Changing a minibinder against probable monothiol glutaredoxin 2

The binder covers a patch of probable monothiol glutaredoxin 2 made of a loop bearing tryptophan, proline, threonine and phenylalanine, together with neighboring helices rich in charged residues. The binder is a helical chain of 81 residues.

Target sequence: MTENKNFEFIENEIKNNKVVLFMKGTKEATMCGFSAKVVAILNKLGVEFRDINVFVNPEFREDLKKFSDWPTFPQLYIKGELVGGCDIATELYNNGELEKMLKG

Starting binder: ESRRERNFRLAARELVRQAARLARTEDELVRNFRRIAEANDLDMRKITDEQVEAVAEQLGEYAGISRRRAERVVRRLRRRR

The two are predicted to dock like this:
């Protein structure tokens, strides 16, 4: 039984999409360099992903932090699991592990 | 370690690594960390004591400073501007 509409939305998005990026802005119009860097990484790997602007409503950013227990943006989810933010995504990209996660 | 504890520790590592990358002094480290925390809507005064400890640990490990200096940096980050 879900008591939070944003939690339900987040659960559905990460369930229904292999790759979800919660970010500031959109993949076409990023609002933050950290978000832009993850978008660039995913584009270089040729990965389709669902982008969700964390400014979609005034409560969303706090609700996402509560949902994930991750206090920063962006947040990258793969196969329903939180991978991390910009720094971790970059590290995994540089060592080849991100591509393996996406192809596995 | 719980999922919440692990996730905060990893996020704190990300913040510290970003803040320390070009910092030459403690003042620069504090200023950089504040800027990054504000960009993420993270208020260092509102995090738990456990989370404060995690930040201090990551500062020691990833900014390469003594525990005493890490604690001082955290105290500065929690001070009103």
């Amino acid at each position: 039984m879900t008591e939070n509409k944003n939690f339900e939305f987040i659960e559905n998005e990460i369930k229904n999409n292999k790759v979800v990026l919660f970010m500031k802005g959109t993949k076409e119009a990023t609002m933050c360099g950290f978000s832009a860097k993850v978008v660039a990484i995913l584009n270089k790997l040729g990965v389709e992903f669902r982008d969700i602007n964390v400014f979609v409503n005034p409560e969303f950013r706090e609700d996402l932090k509560k949902f994930s227990d991750w206090p920063t943006f962006p947040q990258l989810y793969i196969k329903g699991e939180l991978v991390g933010g910009c720094d971790i995504a970059t590290e995994l990209y540089n060592n080849g592990e991100l591509e393996k996660m996406l192809k596995g | 370690e719980s999922r919440r504890e692990r996730n905060f520790r990893l996020a704190a590592r990300e913040l510290v690594r970003q803040a320390a990358r070009l910092a030459r002094t403690e003042d620069e480290l504090v200023r950089n960390f504040r800027r990054i925390a504000e960009a993420n809507d993270l208020d260092m005064r509102k995090i738990t004591d456990e989370q404060v400890e995690a930040v201090a640990e990551q500062l020691g490990e990833y900014a390469g400073i003594s525990r005493r200096r890490a604690e001082r940096v955290v105290r500065r980050l929690r001070r009103r501007r």

The structures and outcomes here all come from computation, and none of these binders has been made or measured. Each variant carries one change to the parent, the best binder so far, and is compared with it.

1. Binder Asn7, in helix 1, hydrogen-bonds to the backbone of target Ser68 and rests against Asp69 and Trp70. What happens on changing asparagine 7 to valine? Result: The variant scores far below the parent. The model cannot place it reliably, perhaps because valine cannot supply that side-chain hydrogen bond.

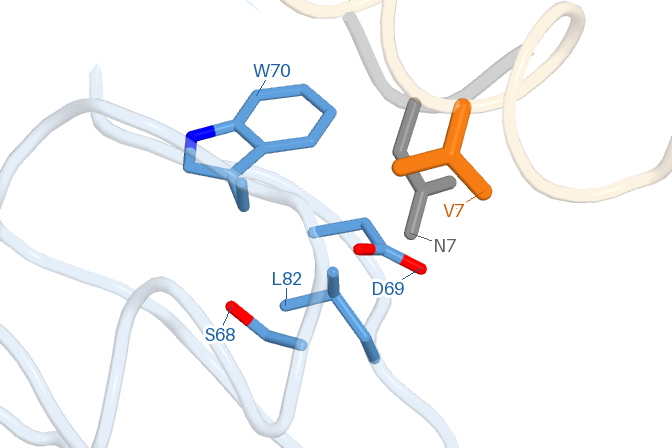
Asparagine 7 to valine, with the old side chain gray, the new one orange, and target Ser68, Asp69 and Trp70 blue. Only one of the repeated predictions is pictured each time, with dashes for its possible hydrogen bonds; only those that persist from model to model count as bonds in the text.

2. Binder Asn40, in helix 2, touches target Thr72 and hydrogen-bonds to Lys65 and the Phe73 backbone. How does asparagine 40 to serine fare? Result: The modelled interface improves greatly, and this variant becomes the parent. Ser40 keeps Thr72, loses Lys65 and bonds backbone to backbone with Phe73. Binder Ala39 gains target Phe34, and binder Asp41 forms a salt bridge with target Lys24. A smaller side chain probably lets this segment settle better.

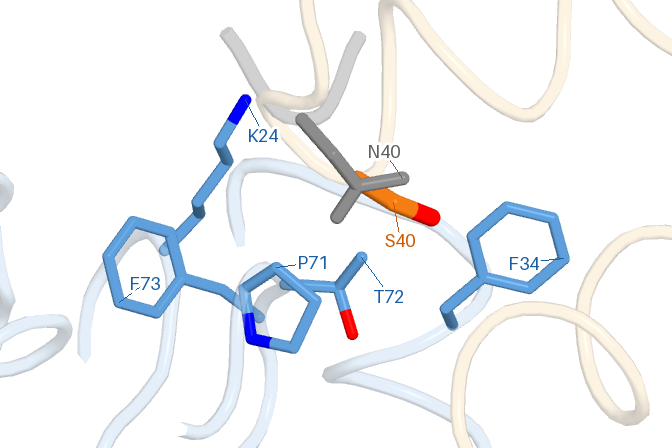
Asparagine 40 to serine, near target Lys24, Phe34, Thr72 and Phe73.

3. Binder Asn7 still bonds to the target's Ser68 backbone, beside Asp69 and Trp70. What about asparagine 7 to phenylalanine? Result: Binding is much less likely, by the model, which finds no dependable placement. Both a small and a large nonpolar replacement fare badly, suggesting that the polar amide matters.

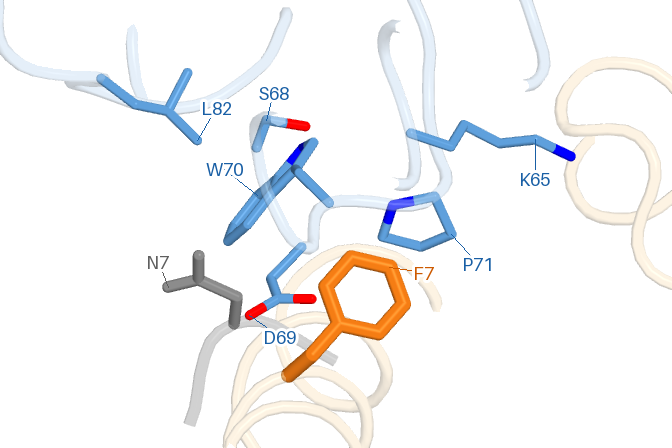
Asparagine 7 to phenylalanine, near target Ser68, Asp69 and Trp70.

4. Binder Gln18, in helix 1, lies against target Phe34 and Asp87. What does glutamine 18 to methionine do? Result: The variant scores above the parent and replaces it, carrying Ser40 along. Met18 touches the same residues, and its flexible, nonpolar chain plausibly suits the aromatic ring better than an amide does.

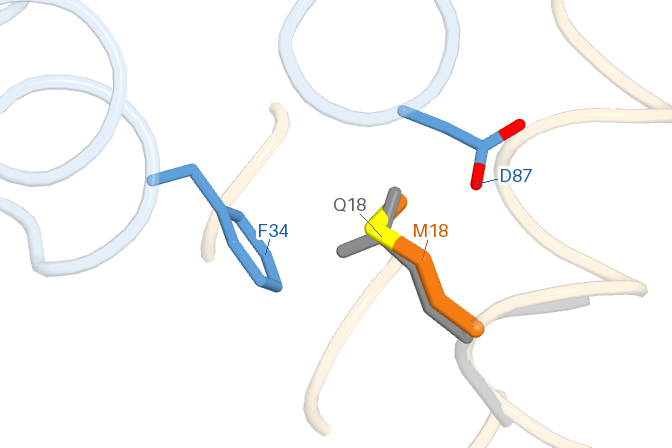
Glutamine 18 to methionine, beside target Phe34 and Asp87.

5. Binder Ala11, in helix 1, sits against target Trp70 and Pro71. What follows from alanine 11 to lysine? Result: The change is predicted to be very harmful. No trustworthy arrangement of the complex emerges. A long, charged chain probably cannot fit where a methyl group meets these rings.

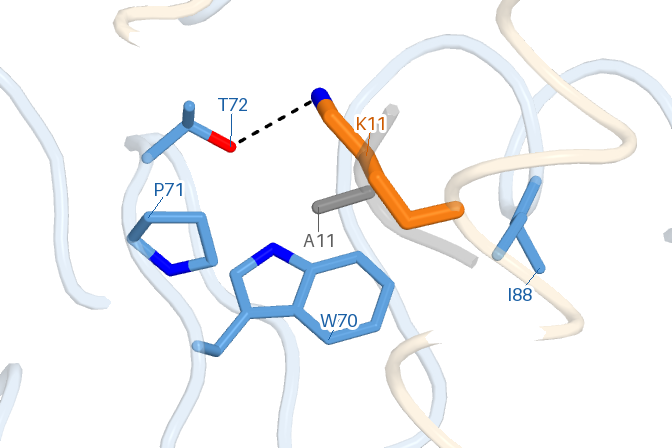
Alanine 11 to lysine, beside target Trp70 and Pro71.

6. Binder Phe8, in helix 1, leans on target Pro71. How does phenylalanine 8 to aspartate compare? Result: The modelled interface deteriorates sharply. Asp8 leaves Pro71 and only grazes target Asp69. The likely costs are lost ring packing and a negative charge near another.

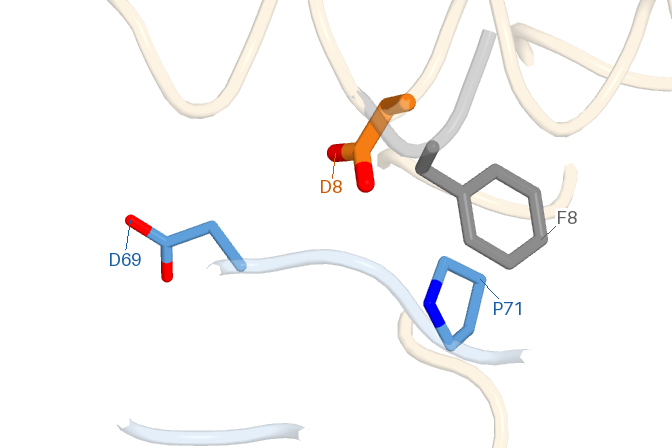
Phenylalanine 8 to aspartate, near target Asp69 and Pro71.

7. Binder Arg17, in helix 1, forms a salt bridge with target Asp87. What is the effect of arginine 17 to proline? Result: By the model, this variant is far less likely to bind, and its position on the target is uncertain. Proline lacks both the charge and a backbone amide hydrogen, so it may disrupt the helix as well as the salt bridge.

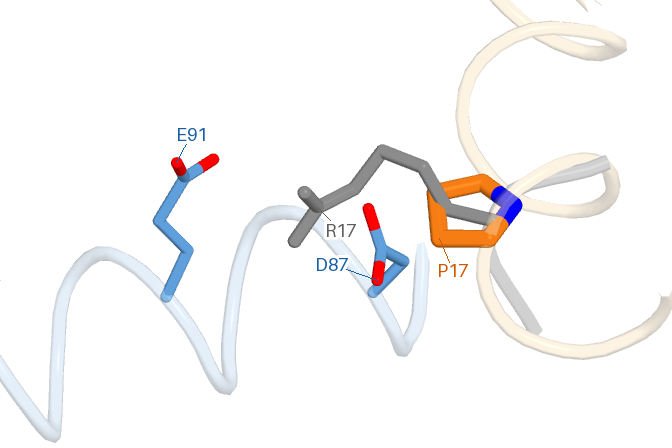
Arginine 17 to proline, overlaid on the parent's pose, near target Asp87 and Glu91.

8. Binder Asp41, in a loop, makes salt bridges with target Lys24, Arg61 and Lys65, touches Phe73 and lies near Glu62. What comes of aspartate 41 to tryptophan? Result: It scores far below the parent. Trp41 spreads across target Lys24, Val54, Phe55, Arg61 and Phe73, but the salt bridges vanish. Added packing apparently cannot replace charge pairing here.

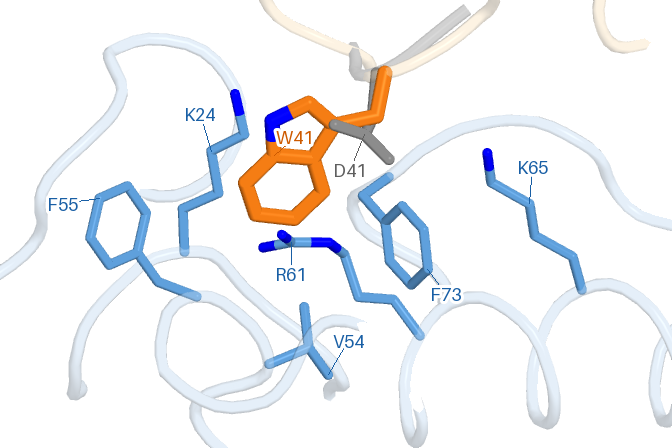
Aspartate 41 to tryptophan, among target Lys24, Val54, Phe55, Arg61, Lys65 and Phe73.

9. With binder Asp41 facing those same basic residues, how does aspartate 41 to glutamate fare? Result: The change is predicted to be harmless, though no gain, so the parent stays. Glu41 keeps salt bridges to target Lys24 and Arg61 while losing the one to Lys65. Negative charge seems to matter more than exact length.

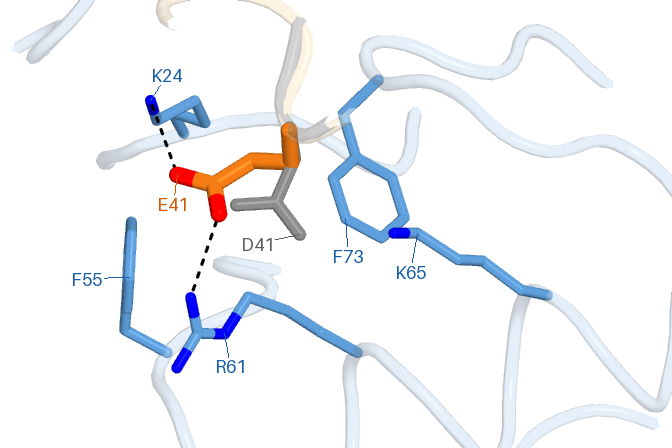
Aspartate 41 to glutamate, near target Lys24, Arg61 and Lys65.

10. Binder Ser2, in the opening loop, has no lasting contact with the target. What does serine 2 to threonine do? Result: The variant scores about level with the parent, which is kept. Thr2 also stays clear of the target, which probably explains the tolerance.

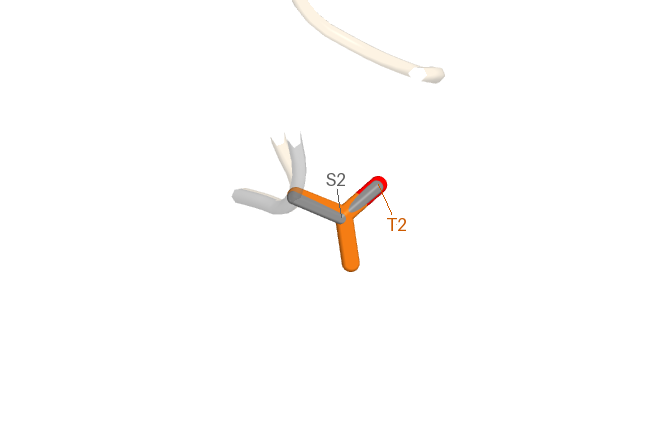
Serine 2 to threonine, with no target residue close enough to draw.

11. Binder Leu77, in helix 4, has no consistent target partner. What about leucine 77 to alanine? Result: The change is predicted to be strongly harmful. Ala77 has no partner either, while binder Met18 loses target Asp87 and binder Leu42 gains target Pro71. These shifts do not clearly explain the drop; leucine may support the binder's own fold.

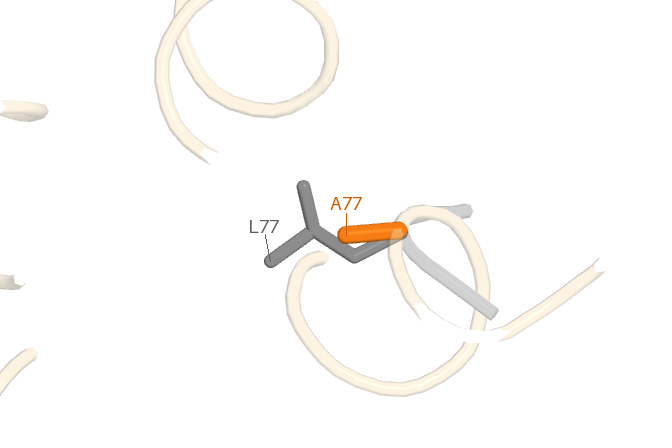
Leucine 77 to alanine, with no target residue within drawing range.

12. Binder Glu61, in helix 3, does not steadily touch the target. How does glutamate 61 to isoleucine compare? Result: The model finds binding about equally likely, and the parent remains. Ile61 gains no target contact, and the site appears to accept either chemistry.

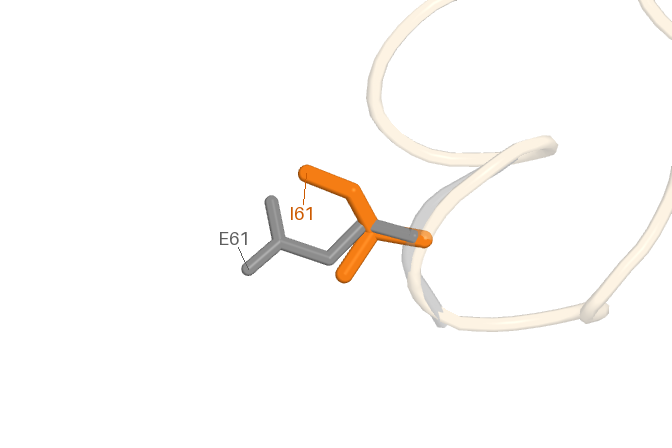
Glutamate 61 to isoleucine, with no target residue near enough to show.

13. Binder Ser40 touches target Thr72 and shares a backbone hydrogen bond with Phe73. What follows from serine 40 to lysine? Result: The modelled interface deteriorates greatly. Lys40 keeps those contacts and reaches target Phe34, but binder Glu14 loses its hydrogen bonds to target Gly85 and Ile88. The extra bulk may shift the binder and disturb helix 1.

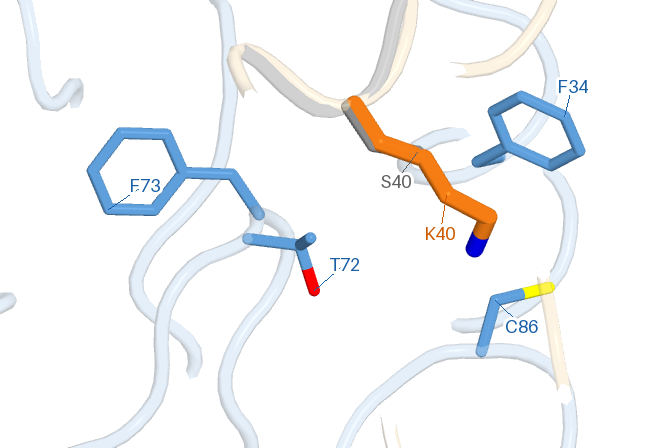
Serine 40 to lysine, near target Phe34, Thr72 and Phe73.

14. Binder Glu14, in helix 1, bonds to the backbones of target Gly85 and Ile88 and touches Trp70 and the like-charged Asp87. What happens with glutamate 14 to histidine? Result: The variant scores far below the parent. His14 touches only target Phe34 and Asp87, without the backbone bonds. Those bonds seem to outweigh any relief from charge repulsion.

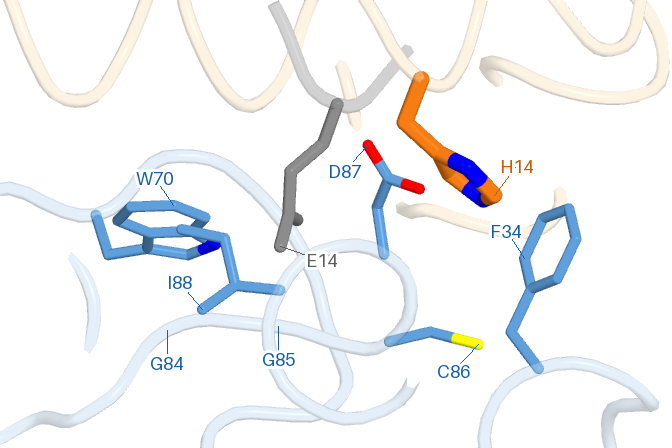
Glutamate 14 to histidine, among target Phe34, Trp70, Gly85, Asp87 and Ile88.

15. Binder Leu10, in helix 1, rests on target Trp70. How does leucine 10 to tyrosine fare? Result: The variant is less likely to bind, by the model. Tyr10 still meets Trp70, so the contacts offer no explanation; the rigid ring may simply fit less well.

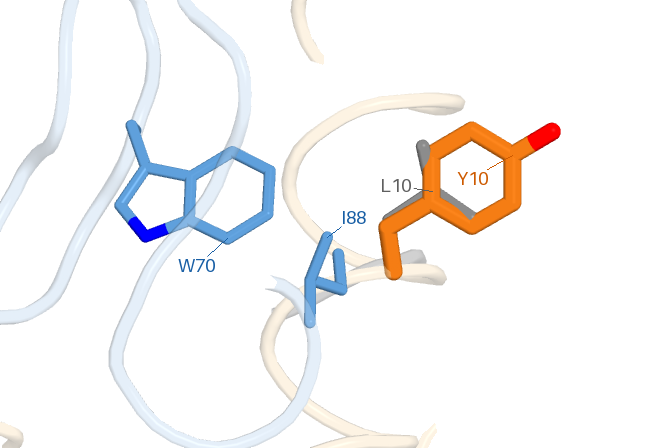
Leucine 10 to tyrosine, beside target Trp70 and Ile88.

16. With binder Ser40 against target Thr72 and Phe73, what does serine 40 to aspartate do? Result: The change is predicted to be harmful. Asp40 bonds to target Lys65 and the Phe73 backbone and gains a salt bridge to Lys24. However, binder Asp41 loses its own bridge to that lysine, and binder Ala39 loses target Phe34. The adjacent acids may compete for one partner.

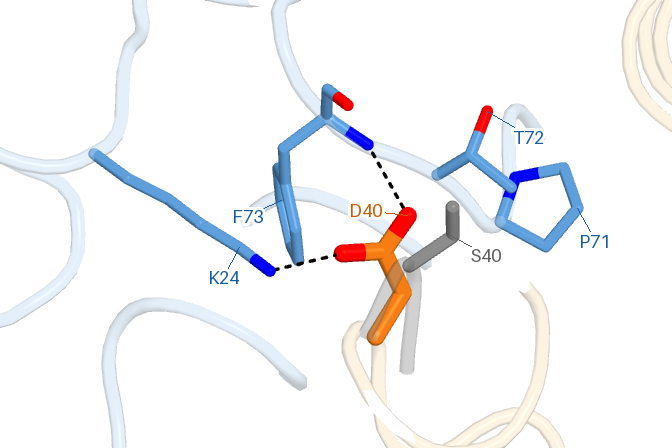
Serine 40 to aspartate, with the parent overlaid on the variant's pose, near target Lys24, Thr72 and Phe73.

17. Starting from the same Ser40 contacts, how does serine 40 to glutamine compare? Result: The modelled interface deteriorates markedly. Gln40 bonds to the target's Phe73 backbone through its side chain, as asparagine does. Binder Ala39 loses target Phe34, and binder Asp41 loses its salt bridge to target Lys65. Size is the likely problem, since serine scores above every larger residue tried here.

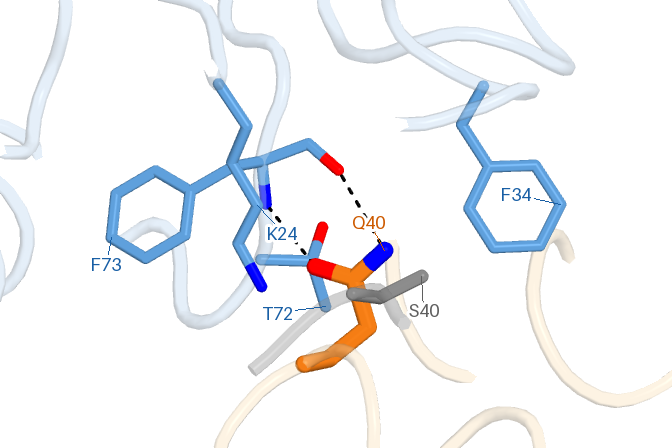
Serine 40 to glutamine, near target Lys24, Phe34, Thr72 and Phe73.

The best design is variant 4, combining asparagine 40 to serine with glutamine 18 to methionine. It scores far above the start, and its interface is predicted with confidence.

Final binder: ESRRERNFRLAARELVRMAARLARTEDELVRNFRRIAEASDLDMRKITDEQVEAVAEQLGEYAGISRRRAERVVRRLRRRR

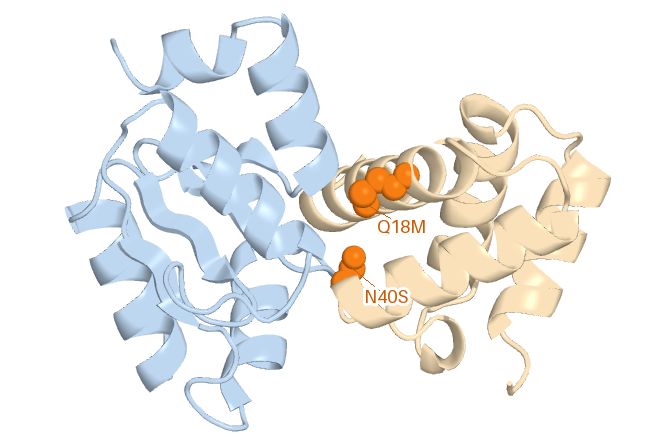
The final complex, with the target pale blue, the binder pale orange, and the changed side chains, Ser40 and Met18, as orange spheres.

The predictions favor an interface carried by binder helix 1 and the end of helix 2 with its following loop. Along helix 1, they favor an amide at 7 for the target's Ser68 backbone, and an aromatic ring at 8, leucine at 10 and a small residue at 11 around target Trp70 and Pro71. Further along, they prefer glutamate at 14 for the backbones of target Gly85 and Ile88, and a flexible nonpolar chain at 18 for target Phe34. Arginine at 17 pairs with target Asp87, though its charge is not tested apart from its helix compatibility. Position 40 does best small, and 41 acidic, facing target Lys24, Arg61 and Lys65.

The predictions argue against bulk at 11 or 40, proline within helix 1, and trading hydrogen bonds or salt bridges for nonpolar contact. They also discourage trimming binder Leu77, even though it lies away from the target.